The target was a DUF695 domain-containing protein from Alphaproteobacteria.

Target sequence: MFIRFVCDRPVDGLDARAGFFVAAYELRDDPELDQYSAQYLEDLLAWFRENLQLPDRFSGSKHDREKEFTRGLSWFRPEADEAIDKAWELAAFLEMHGYQIELLKTDRPGNILYADDDQLVADPYAETPR

Starting nanobody, numbered sequentially along the chain: QVQLQESGGGLVQPGGSLRLSCAASGRTLSDYPISWFRQAPGKEREFVAVAKRNGDSTFYADSVQGRFTVSRDDAKNTVYLQMNSLKPEDTAVYYCAIVEQLGGEWIVRYWGQGTQVTVSS

Folding the sequences together gives this model.
């Protein structure tokens, strides 16, 4: 099953909750976050920055070009063991700092816009968890 | 605090050109992907173009591909959108934005104030 960590924030243009990276950036920008927690958070974010590929979301069929750059939802592939382990570390850290993080699971993430070995981006079906 | 200010908008005839500028204070733009969005009256804000921070990757919405060019001047901490062969459907308020991308997730960190572009005979 594909997995997605969400926080209690909306996604523009979709009836869906935002991925937990939104919460991570909110926390990083908090001036009251202590120096050790700030460094730990930055190291986690740096890991994702260095280890997840950046999709080219504008290649695709003519039907897909109507979608806004940020409309698809991202999911970790079940085989992405290291990324999932890091995602659990980030989720636990965010919960320690008062964020509500929920894990979503599905075999039906939607119409695939992008995929690699670790992740996919999909335009969700009506039944896809949000 | 981060502030983004667009400029260079105005009234232009179809087929004309404009160059928009996005200047920042409080952040060094070369550290971030910078994106242009636009919003026509009564429509949702839509993606136009992005200059990724690795310097050699740019992407354009299909509706502007071949007509618009995004560029950076890191010495001036400024991003530009060159708009050629303008059409009435390009009429919108144009926004620059500092974005962050982690894998498949795109996060708009900061929005500019917007500049009006009107394409009309």
């Amino acid at each position: 099953m594909f997995i997605r960590f969400v926080c209690d924030r909306p996604v523009d243009g979709l009836d869906a909750r935002a991925g937990f990276f939104v919460a991570a950036y909110e926390l990083r920008d908090d001036p009251e976050l202590d120096q050790y927690s700030a460094q730990y958070l930055e190291d986690l974010l740096a890991w994702f920055r260095e280890n997840l590929q950046l999709p080219d979301r504008f290649s695709g069929s003519k039907h897909d070009r109507e979608k806004e750059f940020t409309r698809g939802l991202s999911w970790f592939r079940p085989e992405a063991d290291e990324a999932i382990d890091k995602a659990w570390e980030l989720a636990a850290f965010l919960e320690m700092h008062g964020y509500q993080i929920e894990l979503l699971k599905t075999d039906r993430p939607g119409n695939i816009l992008y995929a690699d070995d670790d992740q996919l981006v999909a335009d969700p079906y009506a039944e896809t968890p949000r | 605090q981060v502030q983004l200010q667009e400029s260079g908008g105005g009234l232009v005839q179809p087929g004309g050109s404009l160059r928009l500028s996005c200047a920042a204070s409080g952040r060094t733009l070369s550290d971030y992907p910078i994106s242009w969005f636009r919003q026509a009256p009564g429509k949702e804000r839509e993606f136009v173009a992005v200059a990724k921070r690795n310097g050699d990757s740019t992407f354009y919405a299909d509706s502007v591909q071949g007509r618009f060019t995004v560029s950076r001047d890191d010495a001036k901490n400024t991003v530009y959108l060159q708009m050629n062969s303008l059409k009435p459907e390009d009429t919108a308020v144009y926004y620059c934005a500092i974005v962050e991308q982690l894998g498949g997730e795109w996060i708009v960190r900061y929005w500019g104030q917007g500049t009006q572009v009107t394409v009309s005979s």

Every structure and effect described here was computed, by predicting complexes and comparing their interfaces, and none was measured.

## Variant 1: G104->S

G104, in the binder's CDR3 loop, hydrogen-bonded through its backbone to target Q119. The predicted effect of G104->S was to improve binding over the starting design.

The serine kept that bond, added backbone bonds to target R57 and S74, and used its hydroxyl to bond with S74 and Q119. It also packed against target P55, Y114 and Q119, while binder E105 gained a hydrogen bond to the backbone of target G19. A small polar side chain probably anchored the loop against the target's strands. This variant became the parent, the design on which further mutations were made.

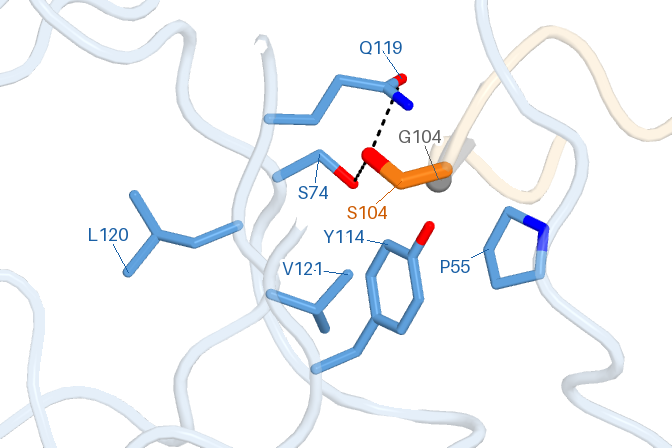
G104->S near target S74, Y114 and Q119, with the old side chain in gray, the new one in orange and target residues in blue. In every panel, a dashed line is a polar contact in that particular model; a bond that most other predictions lack is treated as absent in the text.

## Variant 2: L102->D

Binder L102, also in CDR3, lay against F21, Y25 and F48 on the target's helices. Once L102->D was introduced, the predicted interaction weakened sharply.

No reliable binding geometry emerged. Burying a carboxylate among aromatic rings would strip away its water with little compensation, which likely explains the loss.

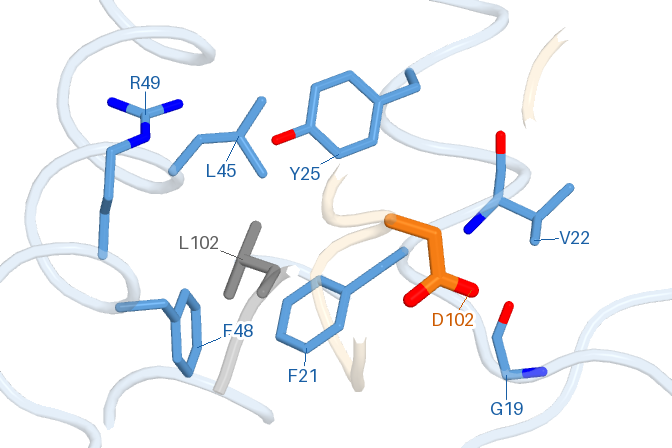
L102->D overlaid on the parent's pose, near target F21, Y25 and F48.

## Variant 3: R109->K + Y110->H

Late in CDR3, binder R109 packed on target Y25 and formed a salt bridge with D29, despite the like-charged R28 nearby. Binder Y110 hydrogen-bonded to the same aspartate. With both mutations made, the binder was predicted to grip far more loosely than the parent.

The complex could not be modelled with confidence. These conservative substitutions may have lacked the reach or geometry to hold target D29, but their effects could not be separated.

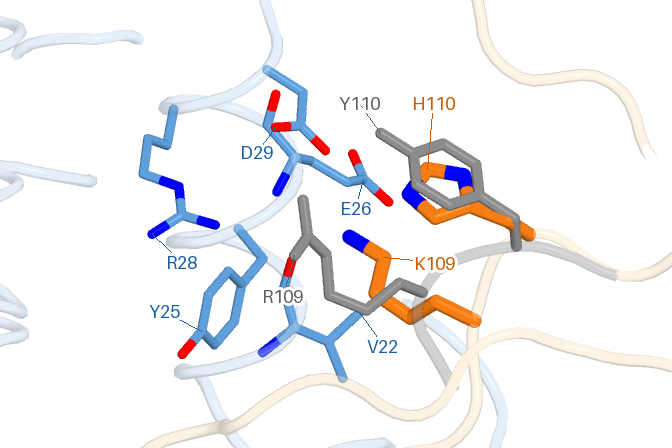
R109->K + Y110->H overlaid on the parent's pose, near target Y25, R28 and D29.

## Variant 4: G103->L

Binder G103 only grazed the target's L52 to P55 loop and Q119. In silico, G103->L lowered affinity substantially.

The binder's placement became uncertain. Light contact need not mean spare room: glycine probably let CDR3 fit a narrow space or adopt a bend that other residues resist.

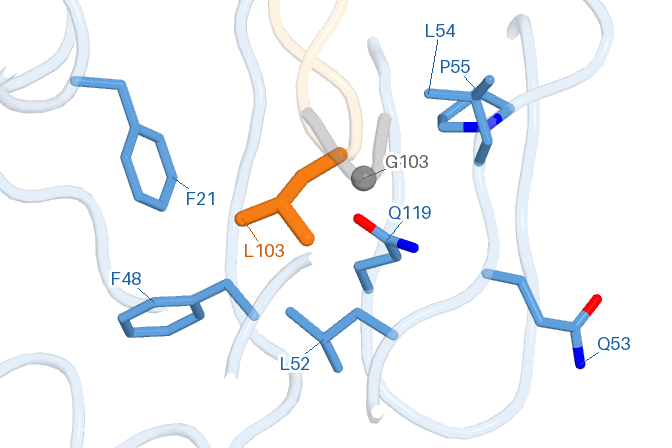
G103->L near target L52, L54, P55 and Q119.

## Variant 5: S104->D

Binder S104 hydrogen-bonded to target R57, S74 and Q119 and packed on P55 and Y114. Carrying S104->D, the binder fell far short of the parent in predicted binding.

No dependable pose was found. Aspartate is larger than serine, charged and unable to donate a side-chain hydrogen bond, so it probably fitted this site poorly.

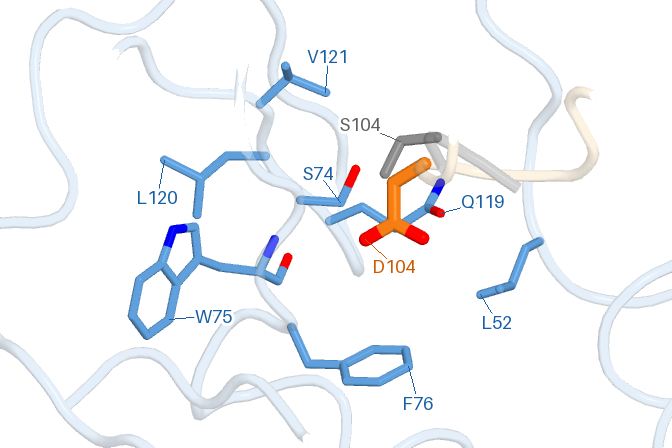
S104->D overlaid on the parent's pose, near target S74, Q119 and V121.

## Variant 6: L102->Y + S104->L

Binder L102 occupied the aromatic patch of target F21, Y25 and F48, while S104 bonded to R57, S74 and Q119. Together, the mutations greatly reduced predicted binding.

Again the prediction settled on no convincing complex. Both side chains grew and the serine hydroxyl disappeared, so crowding and lost hydrogen bonds were plausible causes, though neither mutation could be singled out.

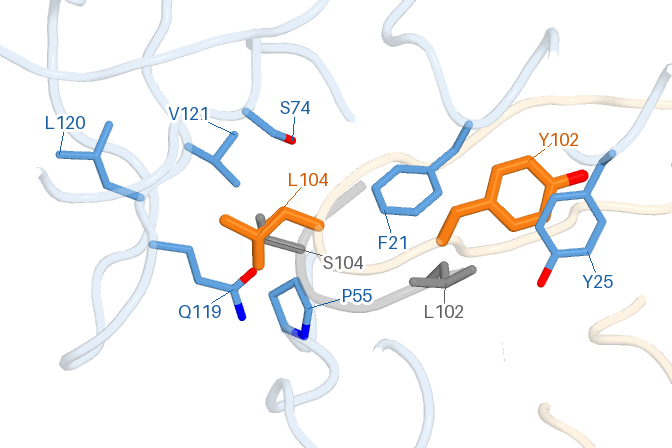
L102->Y + S104->L near target F21, Y25, S74 and Q119.

## Variant 7: F59->P + E100->N

Binder F59, in CDR2, rested on target F58, and binder E100, in CDR3, on target Y25. After both mutations, the modelled interaction persisted essentially unaltered.

Proline and asparagine kept those respective contacts, and binder W106 gained packing on target R57. Neither the ring at 59 nor the charge at 100 appeared essential. The parent was retained.

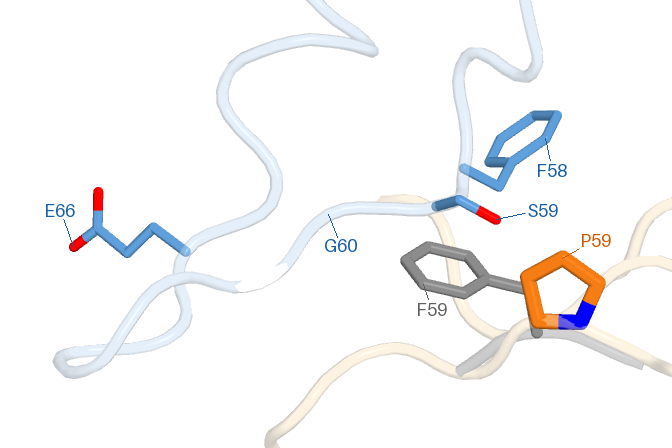
F59->P, one mutation of the pair, near target F58 and S59.

## Variant 8: Q101->L

Binder Q101, in CDR3, hydrogen-bonded to the backbone of target P55. With Q101->L, the binder was expected to hold the target more loosely than the parent did.

Leucine packed on target L54 and F58, and the pose shifted. New contacts appeared, including a salt bridge from binder R53 to target E50, but binder S104 lost its side-chain bond to S74 and its packing on P55 and Y114. The gains apparently did not repay disturbing that anchor.

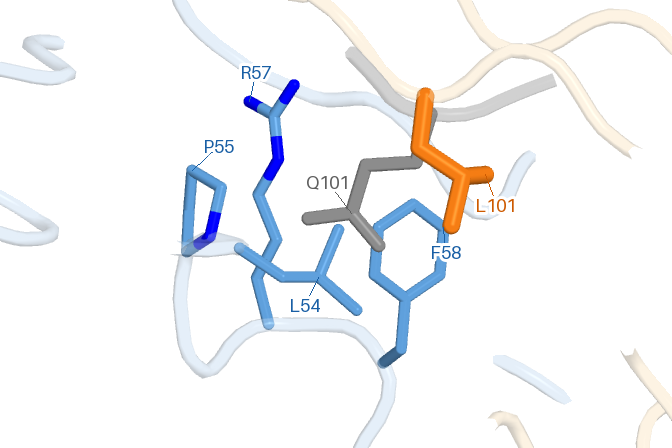
Q101->L near target L54, P55 and F58.

## Variant 9: K52->N + L102->Y

Binder K52, in CDR2, formed a salt bridge with target D56 and packed on F58, while binder L102 sat against F21, Y25 and F48. The pair lowered computed affinity.

N52 made no lasting contact. Y102 kept the aromatic contacts, reached target R49 and hydrogen-bonded to Y25. The pose shifted, however, and binder S104 traded its backbone bond to Q119 and packing on P55 and Y114 for contacts with G72 and V121. Either mutation could have been responsible. Since Y102 allowed a defined pose here, S104->L was probably the more disruptive part of variant 6.

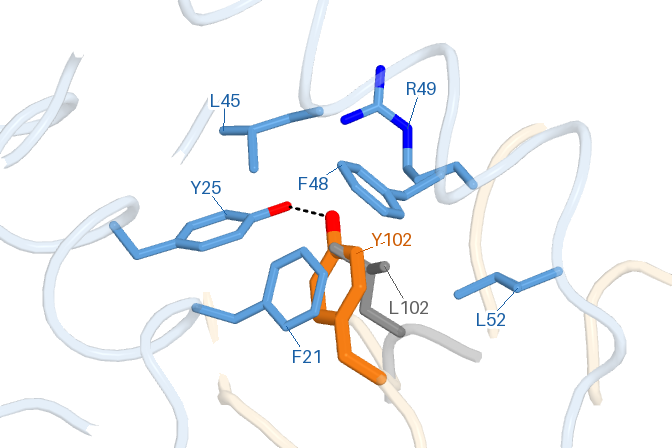
L102->Y, one mutation of the pair, near target F21, Y25, F48 and R49.

## Variant 10: F59->Y

Binder F59 packed against F58 in a target loop. The F59->Y variant roughly matched the parent in predicted binding.

Tyrosine lay against target D56 instead, and binder D62 picked up contact with target G60. Like variant 7, this suggested a tolerant position. The mutation was not kept.

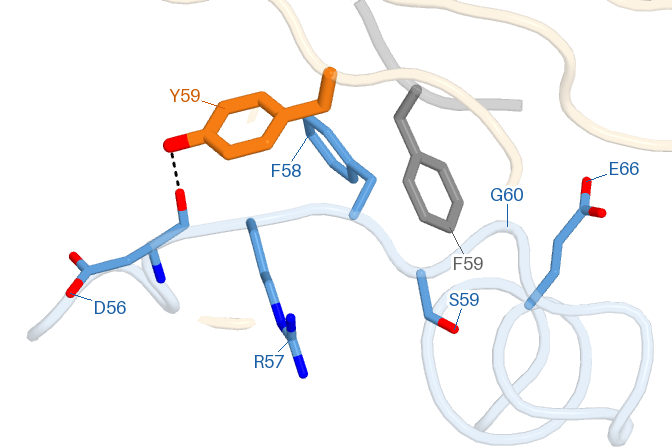
F59->Y near target D56, F58 and G60.

## Variant 11: T58->A

Binder T58, in CDR2, had no persistent contact with the target. T58->A did essentially nothing to predicted binding.

Alanine also stayed clear of the target, which likely explains the result, although binder D62 gained a contact with target K62. The parent stayed the same.

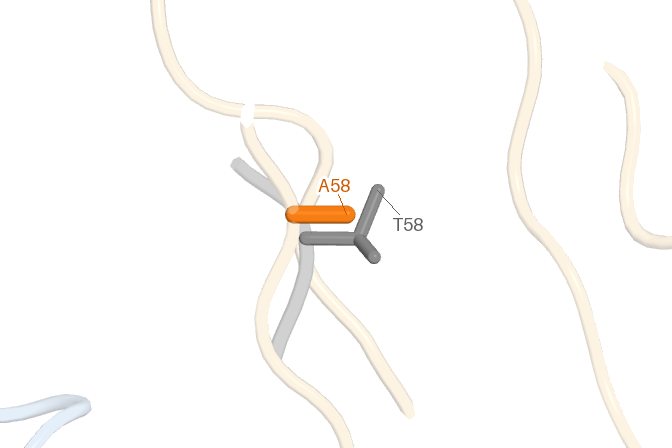
T58->A, with no target residue close enough to draw.

## Variant 12: G103->Y

Binder G103 brushed target L52 to P55 and Q119. On introducing G103->Y, the modelled interaction became much weaker.

As with leucine, no trustworthy pose remained. Aliphatic and aromatic replacements faring alike pointed to a need for glycine's small size or flexibility.

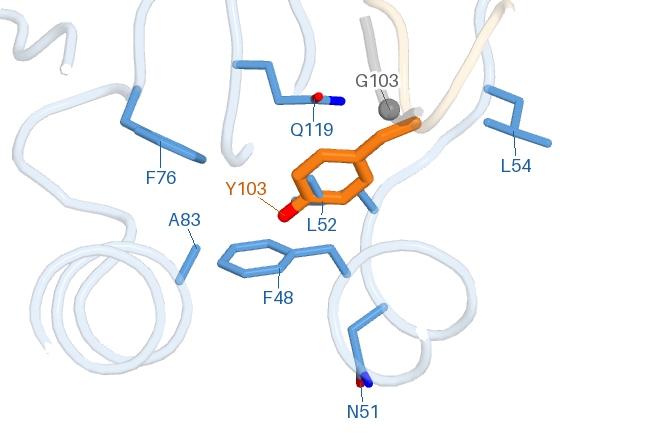
G103->Y overlaid on the parent's pose, near target F48, L52, L54 and Q119.

## Variant 13: Q101->E + L102->I

Binder Q101 bonded to the backbone of target P55, and L102 packed on F21, Y25 and F48. With both mutations, the binder was predicted to grip much more tightly than the parent.

E101 formed a salt bridge with target R57. I102 kept the aromatic contacts and added target L45 and R49. Binder W106 gained packing on R57, while E105 lost its bond to G19 and binder R27 approached the like-charged target R28. Charge pairing and fuller hydrophobic packing may both have helped, but neither mutation was tested alone. This variant became the parent.

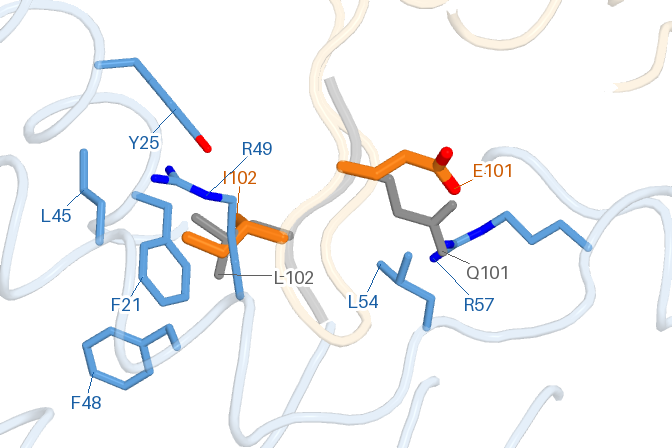
Q101->E + L102->I near target F21, Y25, L45, F48 and R57.

## Variant 14: S104->G

In the new parent, binder S104 still bonded to target R57, S74 and Q119 and packed on Y114. In silico, reverting it to glycine cut affinity sharply.

The pose was no longer well defined, consistent with the hydroxyl anchoring the loop. The starting design had adopted a pose with glycine here, so the penalty seemed to depend on the neighboring residues.

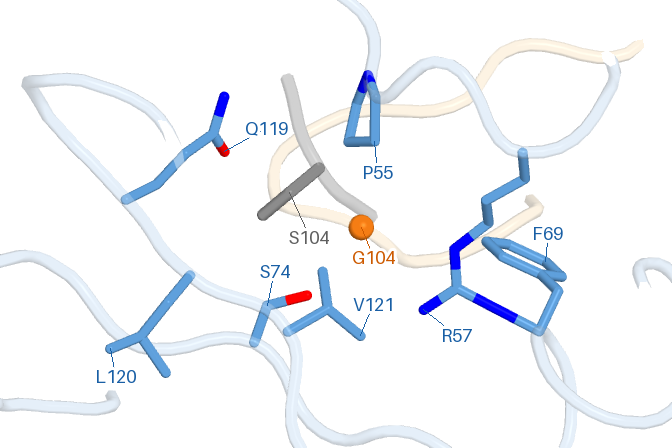
S104->G near target R57, S74 and Q119.

## Variant 15: W106->Y + I107->D

In CDR3, binder W106 packed on target R57, F58 and T70, and I107 on the helical residues F21, V22 and Y25. The doubly mutated binder greatly underperformed the parent in predicted binding.

Y106 retained only R57, and D107 only V22. A smaller ring and a charge against a nonpolar surface could each have contributed.

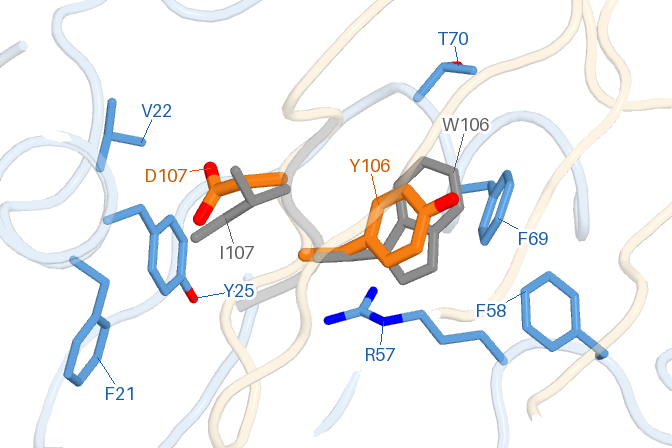
W106->Y + I107->D near target F21, V22, Y25, R57 and F58.

## Variant 16: I107->D

This time only binder I107, lying against target F21, V22 and Y25, was changed. The mutation reduced predicted binding.

Aspartate still touched V22 and Y25 but lost F21, probably because it suited this hydrophobic surface poorly. The drop was smaller than in variant 15, implying that W106->Y had added to that loss.

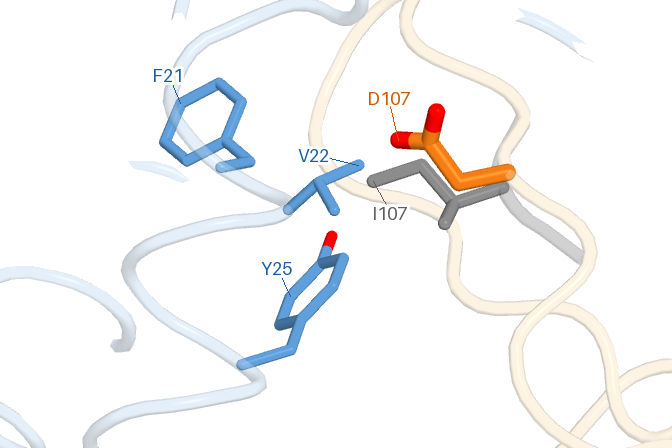
I107->D near target F21, V22 and Y25.

## Variant 17: E105->Q

Binder E105, in CDR3, formed a salt bridge with R4 on a target strand and packed on F21 and S74. Once E105->Q was introduced, the predicted interaction weakened.

Glutamine preserved the packing but lost the salt bridge. Because the side chains have nearly the same shape, charge was the likely difference. Binder R27 also moved away from target R28, evidently without compensating.

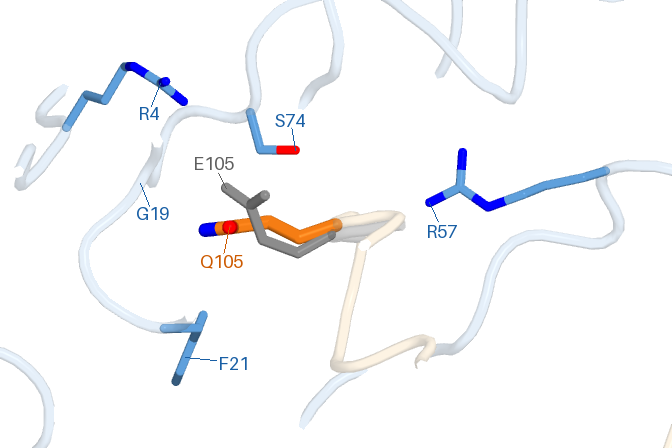
E105->Q near target R4, F21 and S74.

## Variant 18: S104->Y

Binder S104 held its hydrogen bonds to target R57, S74 and Q119, beside Y114. With S104->Y, the binder's expected grip was far looser than the parent's.

No credible pose was obtained. Tyrosine has a hydroxyl too, but its bulky ring probably could not fit where serine did.

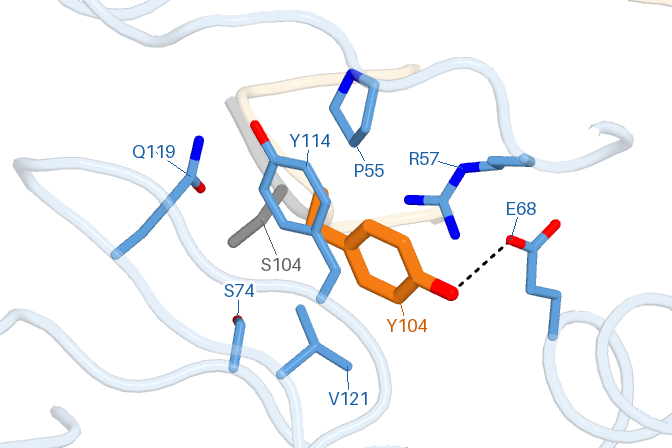
S104->Y near target R57, S74, Y114 and Q119.

## The resulting design

The best design was variant 13, carrying Q101->E + L102->I + G104->S. Its predicted binding was far better than that of the starting nanobody, and its interface was modelled with moderate confidence.

Final sequence: QVQLQESGGGLVQPGGSLRLSCAASGRTLSDYPISWFRQAPGKEREFVAVAKRNGDSTFYADSVQGRFTVSRDDAKNTVYLQMNSLKPEDTAVYYCAIVEEIGSEWIVRYWGQGTQVTVSS

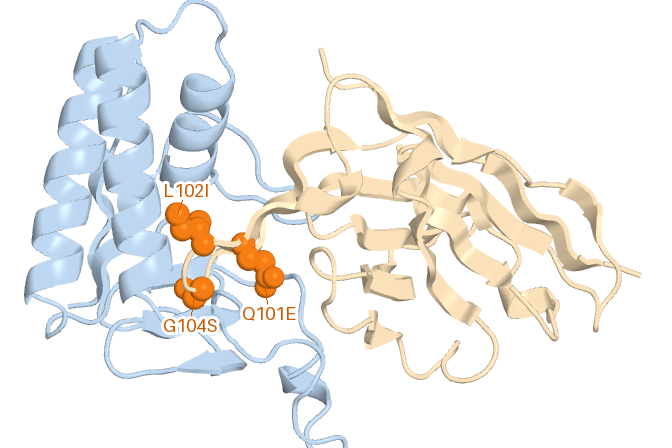
The final complex, with the target in pale blue, the binder in pale orange and side chains that differ from the start as orange spheres.

## What this target wants

The predictions favored an interface carried mainly by CDR3. They favored hydrophobic side chains against the target's helices, with binder I102 among F21, Y25, L45, F48 and R49, and I107 on F21, V22 and Y25. Between these, glycine suited binder position 103, and serine suited 104, where it bonded to target S74 and Q119. Tryptophan at 106 covered target R57, F58 and T70.

Around this core, the predictions favored complementary charge: binder E105 opposite target R4, E101 opposite R57 (tested only together with I102), and the R109 and Y110 pair at target D29. Binder positions 58, 59 and 100 tolerated the substitutions tried.

The predictions disfavored aspartate at 102, 104 or 107, bulk at 103 or 104, and loss of the charge at 105. They also disfavored mutations that gained local contacts while displacing S104.